Client: The target is a tail assembly chaperone, possibly just one domain of it: MAAKNATPYVHIVEIEGVEKKINLKPFGSVPSGVIRRNRKNPEEGMWEIFEWGAVSEADLAVFDELPLTEVEDLFTAWQEAGQVTVGE

The starting binder is this nanobody: QVQLQESGGGLVQAGGSLRLSCAASGNVDLLFGMGWYRQAPGKEREFVAGIRLLTARYADSVKGRFTISRDNAKNTVYLQMNSLKPEDTAVYYCAARLLTGVDYYWGQGTQVTVSS

How does it sit?

Consultant: The binding effects discussed here, like the structures behind them, are predicted rather than measured. Numbering runs sequentially along each chain, without an antibody scheme.

The binder lies across a mostly helical surface. Its CDR1 reaches the target's Arg39 and Lys40 loop. CDR2 surrounds target Glu72, with leucines against Met46 and arginines pairing with Glu72 and Asp73. CDR3 covers target Phe75 and hydrogen-bonds to Gln79.

Client: What does L31I do? Binder Leu31, in CDR1, only grazes target Pro42.

Consultant: The prediction is essentially unchanged. Isoleucine is just as peripheral, so the starting sequence remains the working design.

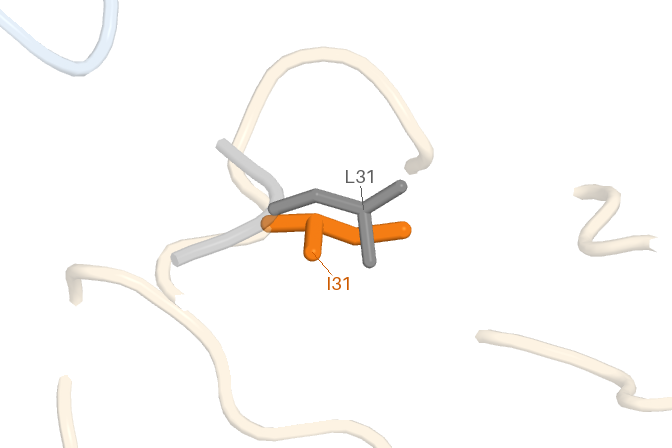
L31I, with no target residue near enough to draw; close-ups show old side chains gray, new ones orange and target residues blue. The close-ups each come from a single predicted structure, whose polar contacts are dashed; the description keeps to bonds found in a majority of the models.

Client: And L30Y/L53V? Leu30 rests against target Arg39, while Leu53 in CDR2 contacts Pro42 and Met46.

Consultant: This mutant comes out behind in the prediction. Tyr30 adds target Ile35 and Val53 adds Glu43, but binder Gly101 loses its backbone hydrogen bond to Gln79. Local gains may come at the cost of CDR3's fit.

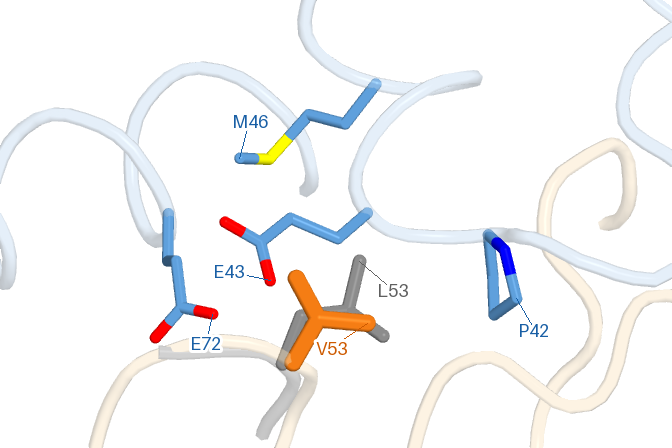
L53V beside target Pro42, Glu43, Met46 and Glu72.

Client: Suppose it is L53V/V102L, where CDR3's Val102 lies against target Gln79, Glu80 and Gln83?

Consultant: The predicted effect is negative. Leu102 merely brushes Gln83, and binder Gly101 again loses its bond. The shared L53V is a suspect, though never tested alone.

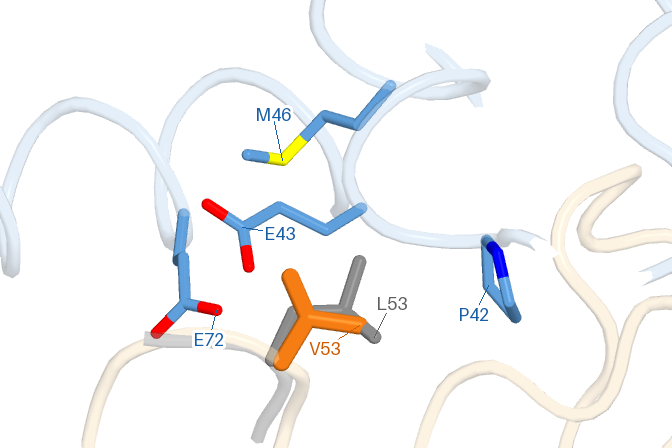
L53V with target Pro42, Glu43, Met46 and Glu72.

Client: What about R52K/R57Y/L99Y? Arg52 forms salt bridges with target Glu72 and Asp73, and Arg57 with Asp73. Leu99 nestles among target Pro42, Gly45, Met46, Ile49 and Phe75.

Consultant: It falls far behind in the prediction, with no reliable pose to inspect. Losing a positive charge or crowding the hydrophobic pocket with tyrosine could each contribute.

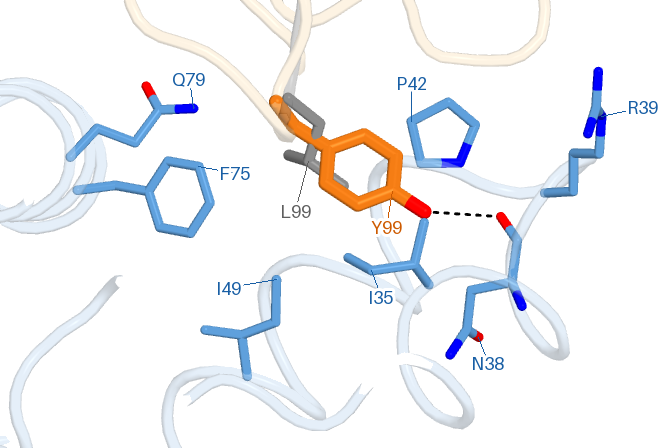
L99Y among target Ile35, Asn38, Arg39, Pro42, Ile49, Phe75 and Gln79.

Client: How does V102P fare, replacing the valine against target Gln79, Glu80 and Gln83?

Consultant: It comes out ahead in the prediction and becomes the working design. Proline keeps all those neighbors, and binder Leu53 picks up target Glu43. The ring restricts the backbone, which may hold CDR3 in a shape suited to this helix.

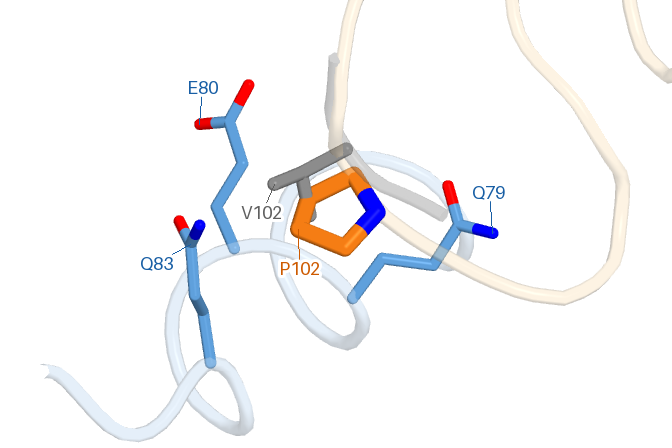
V102P beside target Gln79, Glu80 and Gln83.

Client: Consider F32W/L99N. CDR1's Phe32 touches target Glu72 and Phe75, and Leu99 fills the pocket beside Met46.

Consultant: The predicted effect is strongly negative. Trp32 adds target Met46, while Asn99 hydrogen-bonds to Pro42's backbone but gives up the leucine's packing. A small polar group probably suits that greasy pocket poorly, although the bulky tryptophan may share the blame.

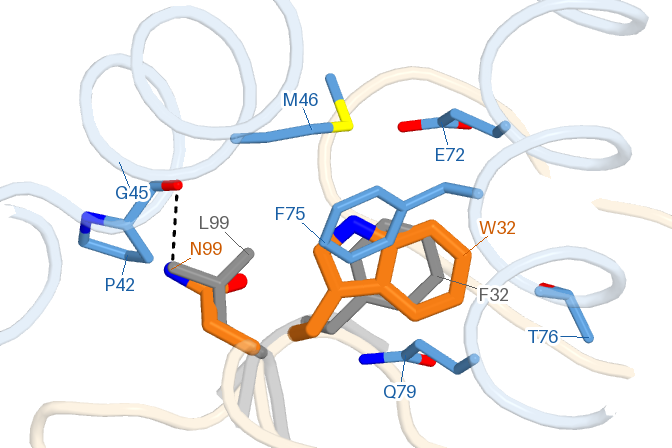
F32W/L99N with target Pro42, Gly45, Met46, Glu72, Phe75, Thr76 and Gln79.

Client: And L54H? That CDR2 leucine contacts target Glu43, Met46, Trp47, Leu68 and Glu72.

Consultant: The two come out level in the prediction, so leucine stays. Histidine loses Met46 and Trp47 but hydrogen-bonds to Glu43, perhaps an even trade.

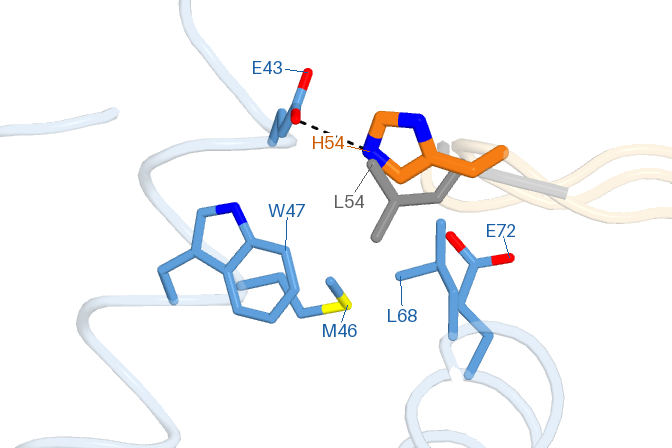
L54H among target Glu43, Met46, Trp47, Leu68 and Glu72.

Client: What of L53D/R57Q/P102E? Leu53 touches target Pro42, Glu43 and Met46, Arg57 pairs with Asp73, and Pro102 sits by Glu80.

Consultant: The prediction puts it far behind and offers no trustworthy pose. Adding two acids and removing a positive charge plausibly sets up repulsion with this acidic surface.

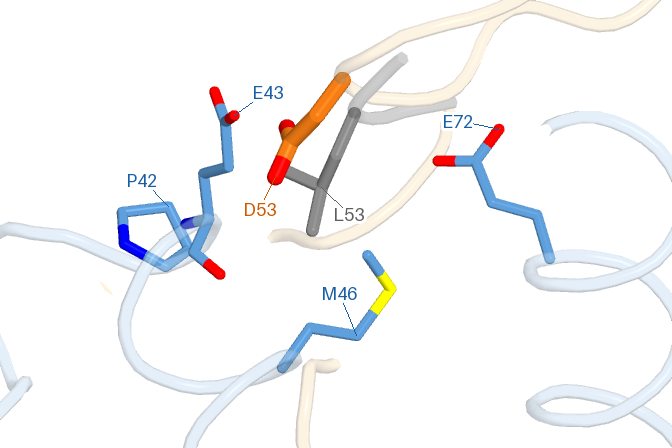
L53D overlaid on the working design's pose, with target Pro42, Glu43, Met46 and Glu72.

Client: How about R57K/T100L/P102I? Arg57 bridges to target Asp73, Thr100 touches Ile35, and Pro102 meets the Gln79 helix.

Consultant: Here the predicted effect is negative. Lys57 keeps the salt bridge, Leu100 adds target Phe27, and Ile102 keeps proline's neighbors. However, binder Arg97 and Leu98 lose hydrogen bonds to target Thr76 and Gln79, respectively, suggesting that CDR3 shifts.

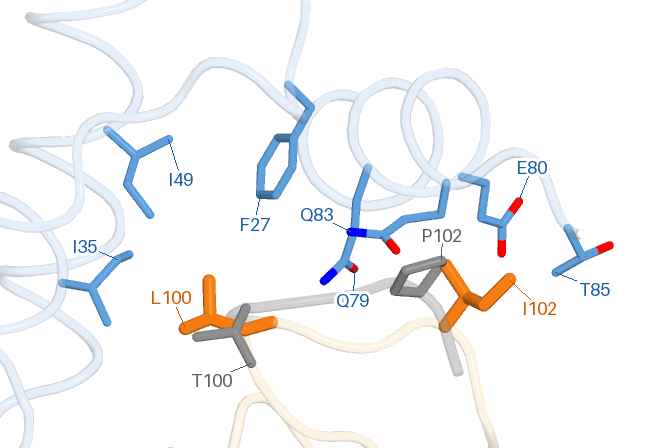
T100L/P102I with target Phe27, Ile35, Ile49, Gln79, Glu80, Gln83 and Thr85.

Client: Take R52H/T100F/P102H. Those positions meet the target's Glu72 and Asp73, its Ile35, and its Gln79 helix, respectively.

Consultant: The mutant lands far behind in the prediction, without a dependable pose. Histidine is short and mostly neutral, so it probably cannot replace Arg52's salt bridges. The two new rings in CDR3 may also fit badly.

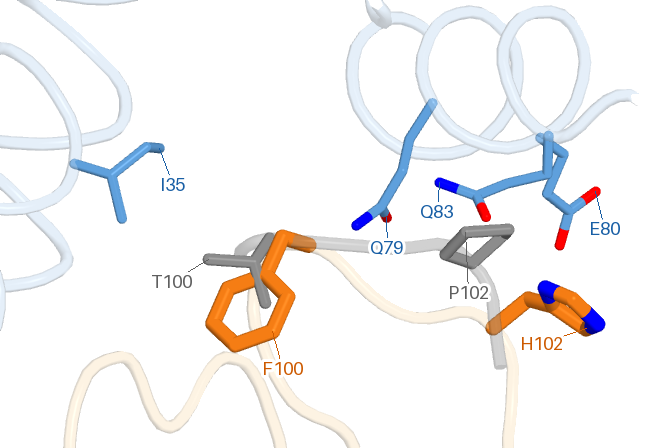
T100F/P102H beside target Ile35, Gln79, Glu80 and Gln83.

Client: What happens with F32H/P102S, given Phe32 against target Glu72 and Phe75, and Pro102 against Gln79, Glu80 and Gln83?

Consultant: A large negative effect is predicted. Ser102 gains a hydrogen bond to Gln83, but His32 keeps only Phe75, and binder Arg97 leaves target Thr76. Poorer packing and a looser loop could both matter.

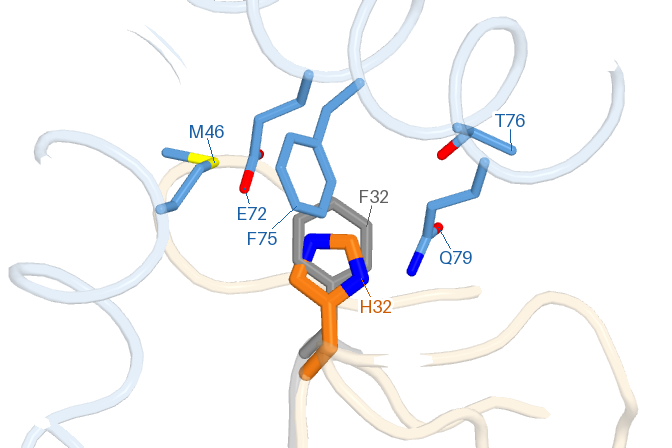
F32H with target Met46, Glu72, Phe75, Thr76 and Gln79.

Client: And L30N/L98Y/Y104L? Leu30 touches target Arg39, Leu98's backbone bonds to Gln79, and Tyr104 has no stable target contact.

Consultant: This one comes out ahead in the prediction, and all three substitutions enter the working design. Asn30 stays against Arg39 and adds a backbone-to-backbone hydrogen bond with it. Tyr98 keeps the Gln79 bond, and Leu104 remains off the interface. Binder Arg97 actually loses some contacts, so the gain is not fully explained, and no single substitution can take the credit.

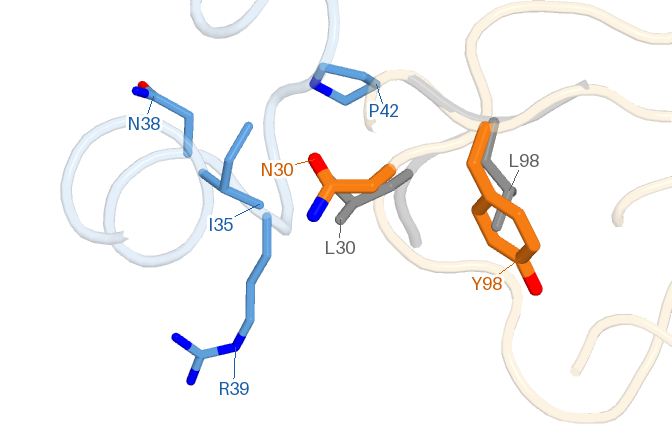
L30N/L98Y, with target Ile35, Asn38, Arg39 and Pro42.

Client: Does N30D matter, replacing the asparagine bonded to target Arg39?

Consultant: The predicted effect is neutral, and asparagine is kept. Aspartate loses the bond and only skims Arg39 and Pro42, suggesting that the bond is dispensable.

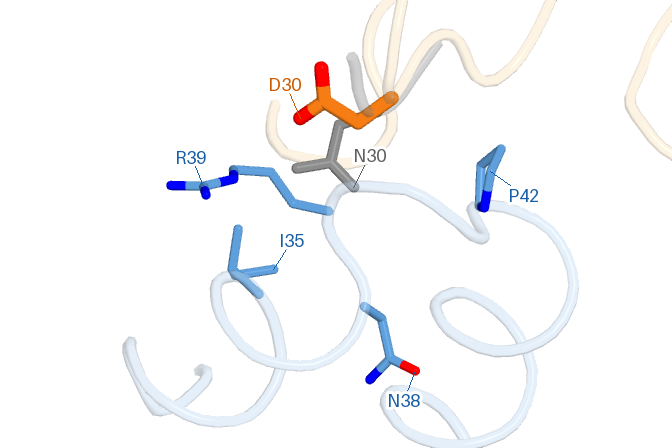
N30D near target Ile35, Asn38, Arg39 and Pro42.

Client: What about F32L? In the working design, Phe32 contacts target Met46, Glu72 and Phe75.

Consultant: It drops far behind in the prediction. Leucine retains only Phe75, and binder Arg97 and Asp103 lose hydrogen bonds to target Gln79 and Gln83. This isolated substitution suggests that hydrophobicity is not enough: the flat phenyl ring seems to fill the space and brace CDR3.

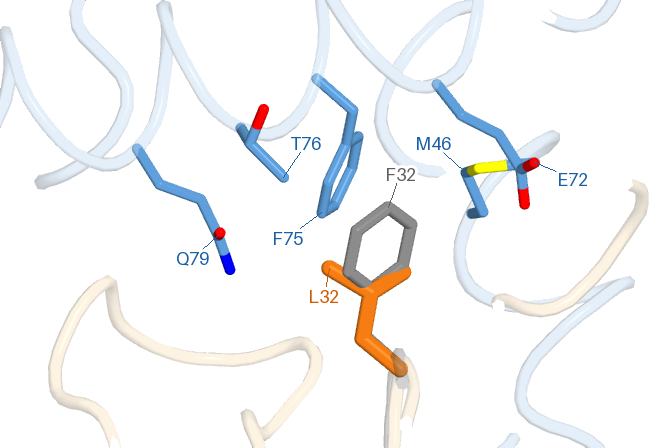
F32L among target Met46, Glu72, Phe75, Thr76 and Gln79.

Client: How does G101Y/D103R do? Gly101's backbone hydrogen-bonds to target Gln79, and Asp103 bonds to Gln83.

Consultant: The effect is negative in the prediction. Both bonds vanish, with Tyr101 hardly reaching Gln79 and Arg103 finding no lasting partner. Glycine may permit a turn that larger residues resist.

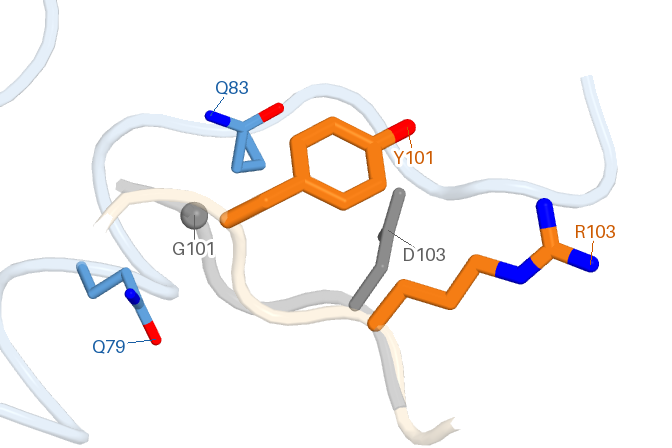
G101Y/D103R beside target Gln79 and Gln83.

Client: And R57K/L99M? Arg57 now only brushes target Thr69 and Asp73, while Leu99 occupies the pocket between Pro42 and Phe75.

Consultant: The pair comes out ahead in the prediction and joins the working design. Lys57 restores the Asp73 salt bridge. Met99 loses target Gly45 and Ile49 but keeps Pro42, Met46, Phe75 and the backbone bond to Gln79. Either the charge pairing or methionine's flexible fit could help; lysine also appeared in an earlier mutant that fell behind, so it guarantees nothing.

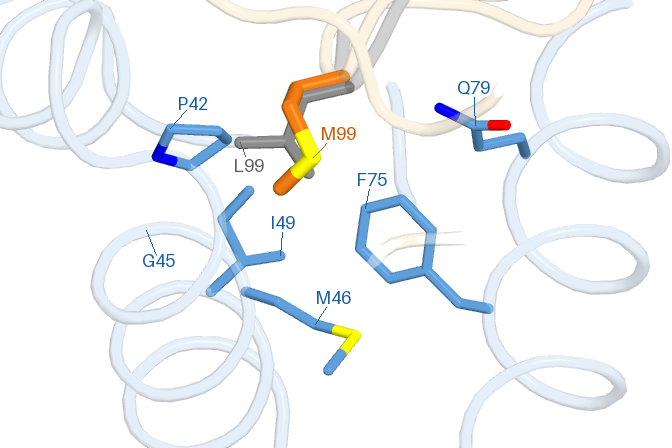
L99M among target Pro42, Gly45, Met46, Ile49, Phe75 and Gln79.

Client: What about F32Y/R52H/P102L? Phe32 touches target Glu72, Phe75 and Thr76, Arg52 bridges to Glu72 and Asp73, and Pro102 meets the Gln79 helix.

Consultant: The prediction places it behind. Leu102 keeps proline's neighbors, but Tyr32 holds only Phe75, His52 forms neither salt bridge, and binder Arg97 loses its hold on target Thr76, Gln79 and Glu80. These combined losses probably outweigh a new bridge from binder Asp29 to target Arg39.

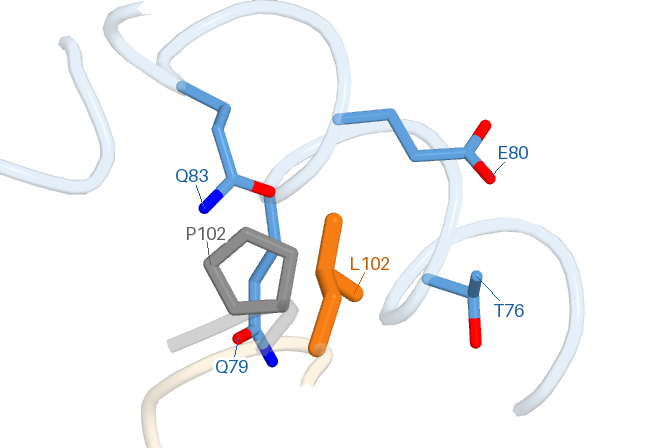
P102L beside target Thr76, Gln79, Glu80 and Gln83.

Client: Which design is best overall?

Consultant: The one carrying L30N/R57K/L98Y/L99M/V102P/Y104L, which comes out far ahead of the start in the prediction and has a confidently modelled interface: QVQLQESGGGLVQAGGSLRLSCAASGNVDNLFGMGWYRQAPGKEREFVAGIRLLTAKYADSVKGRFTISRDNAKNTVYLQMNSLKPEDTAVYYCAARYMTGPDLYWGQGTQVTVSS

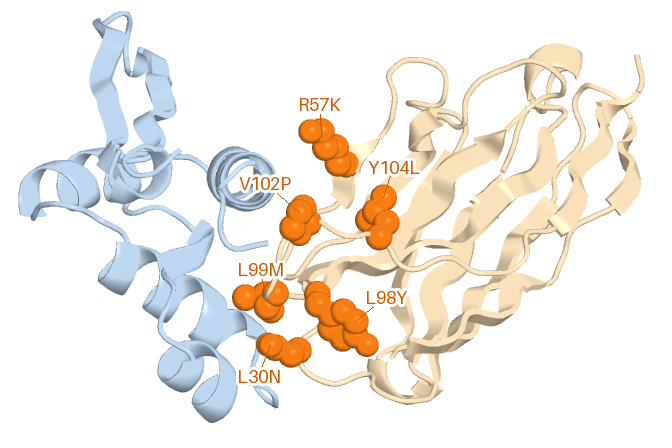
The final complex, with the target pale blue, the binder pale orange and side chains differing from the start as orange spheres.

Client: So what does this target want?

Consultant: The predictions favor covering its Pro42, Met46 and Phe75 patch with phenylalanine at binder position 32, leucine at 53, and methionine or leucine at 99. They favor positive side chains opposite its acids: Arg52 for target Glu72 and Asp73, Lys57 for Asp73, and Arg97 for Glu80. Along the target's Gln79 helix, they favor Gly101 and Pro102, with CDR3's backbone hydrogen bonds intact. Binder positions 30, 31 and 54 tolerate the single substitutions tried.

They argue against replacing Phe32 and, less certainly because those substitutions came in groups, against a polar residue at 99, histidine at 52, bulk at 101, or acids facing the target's glutamates. An extra contact is no assurance of stronger predicted binding when the central fit suffers.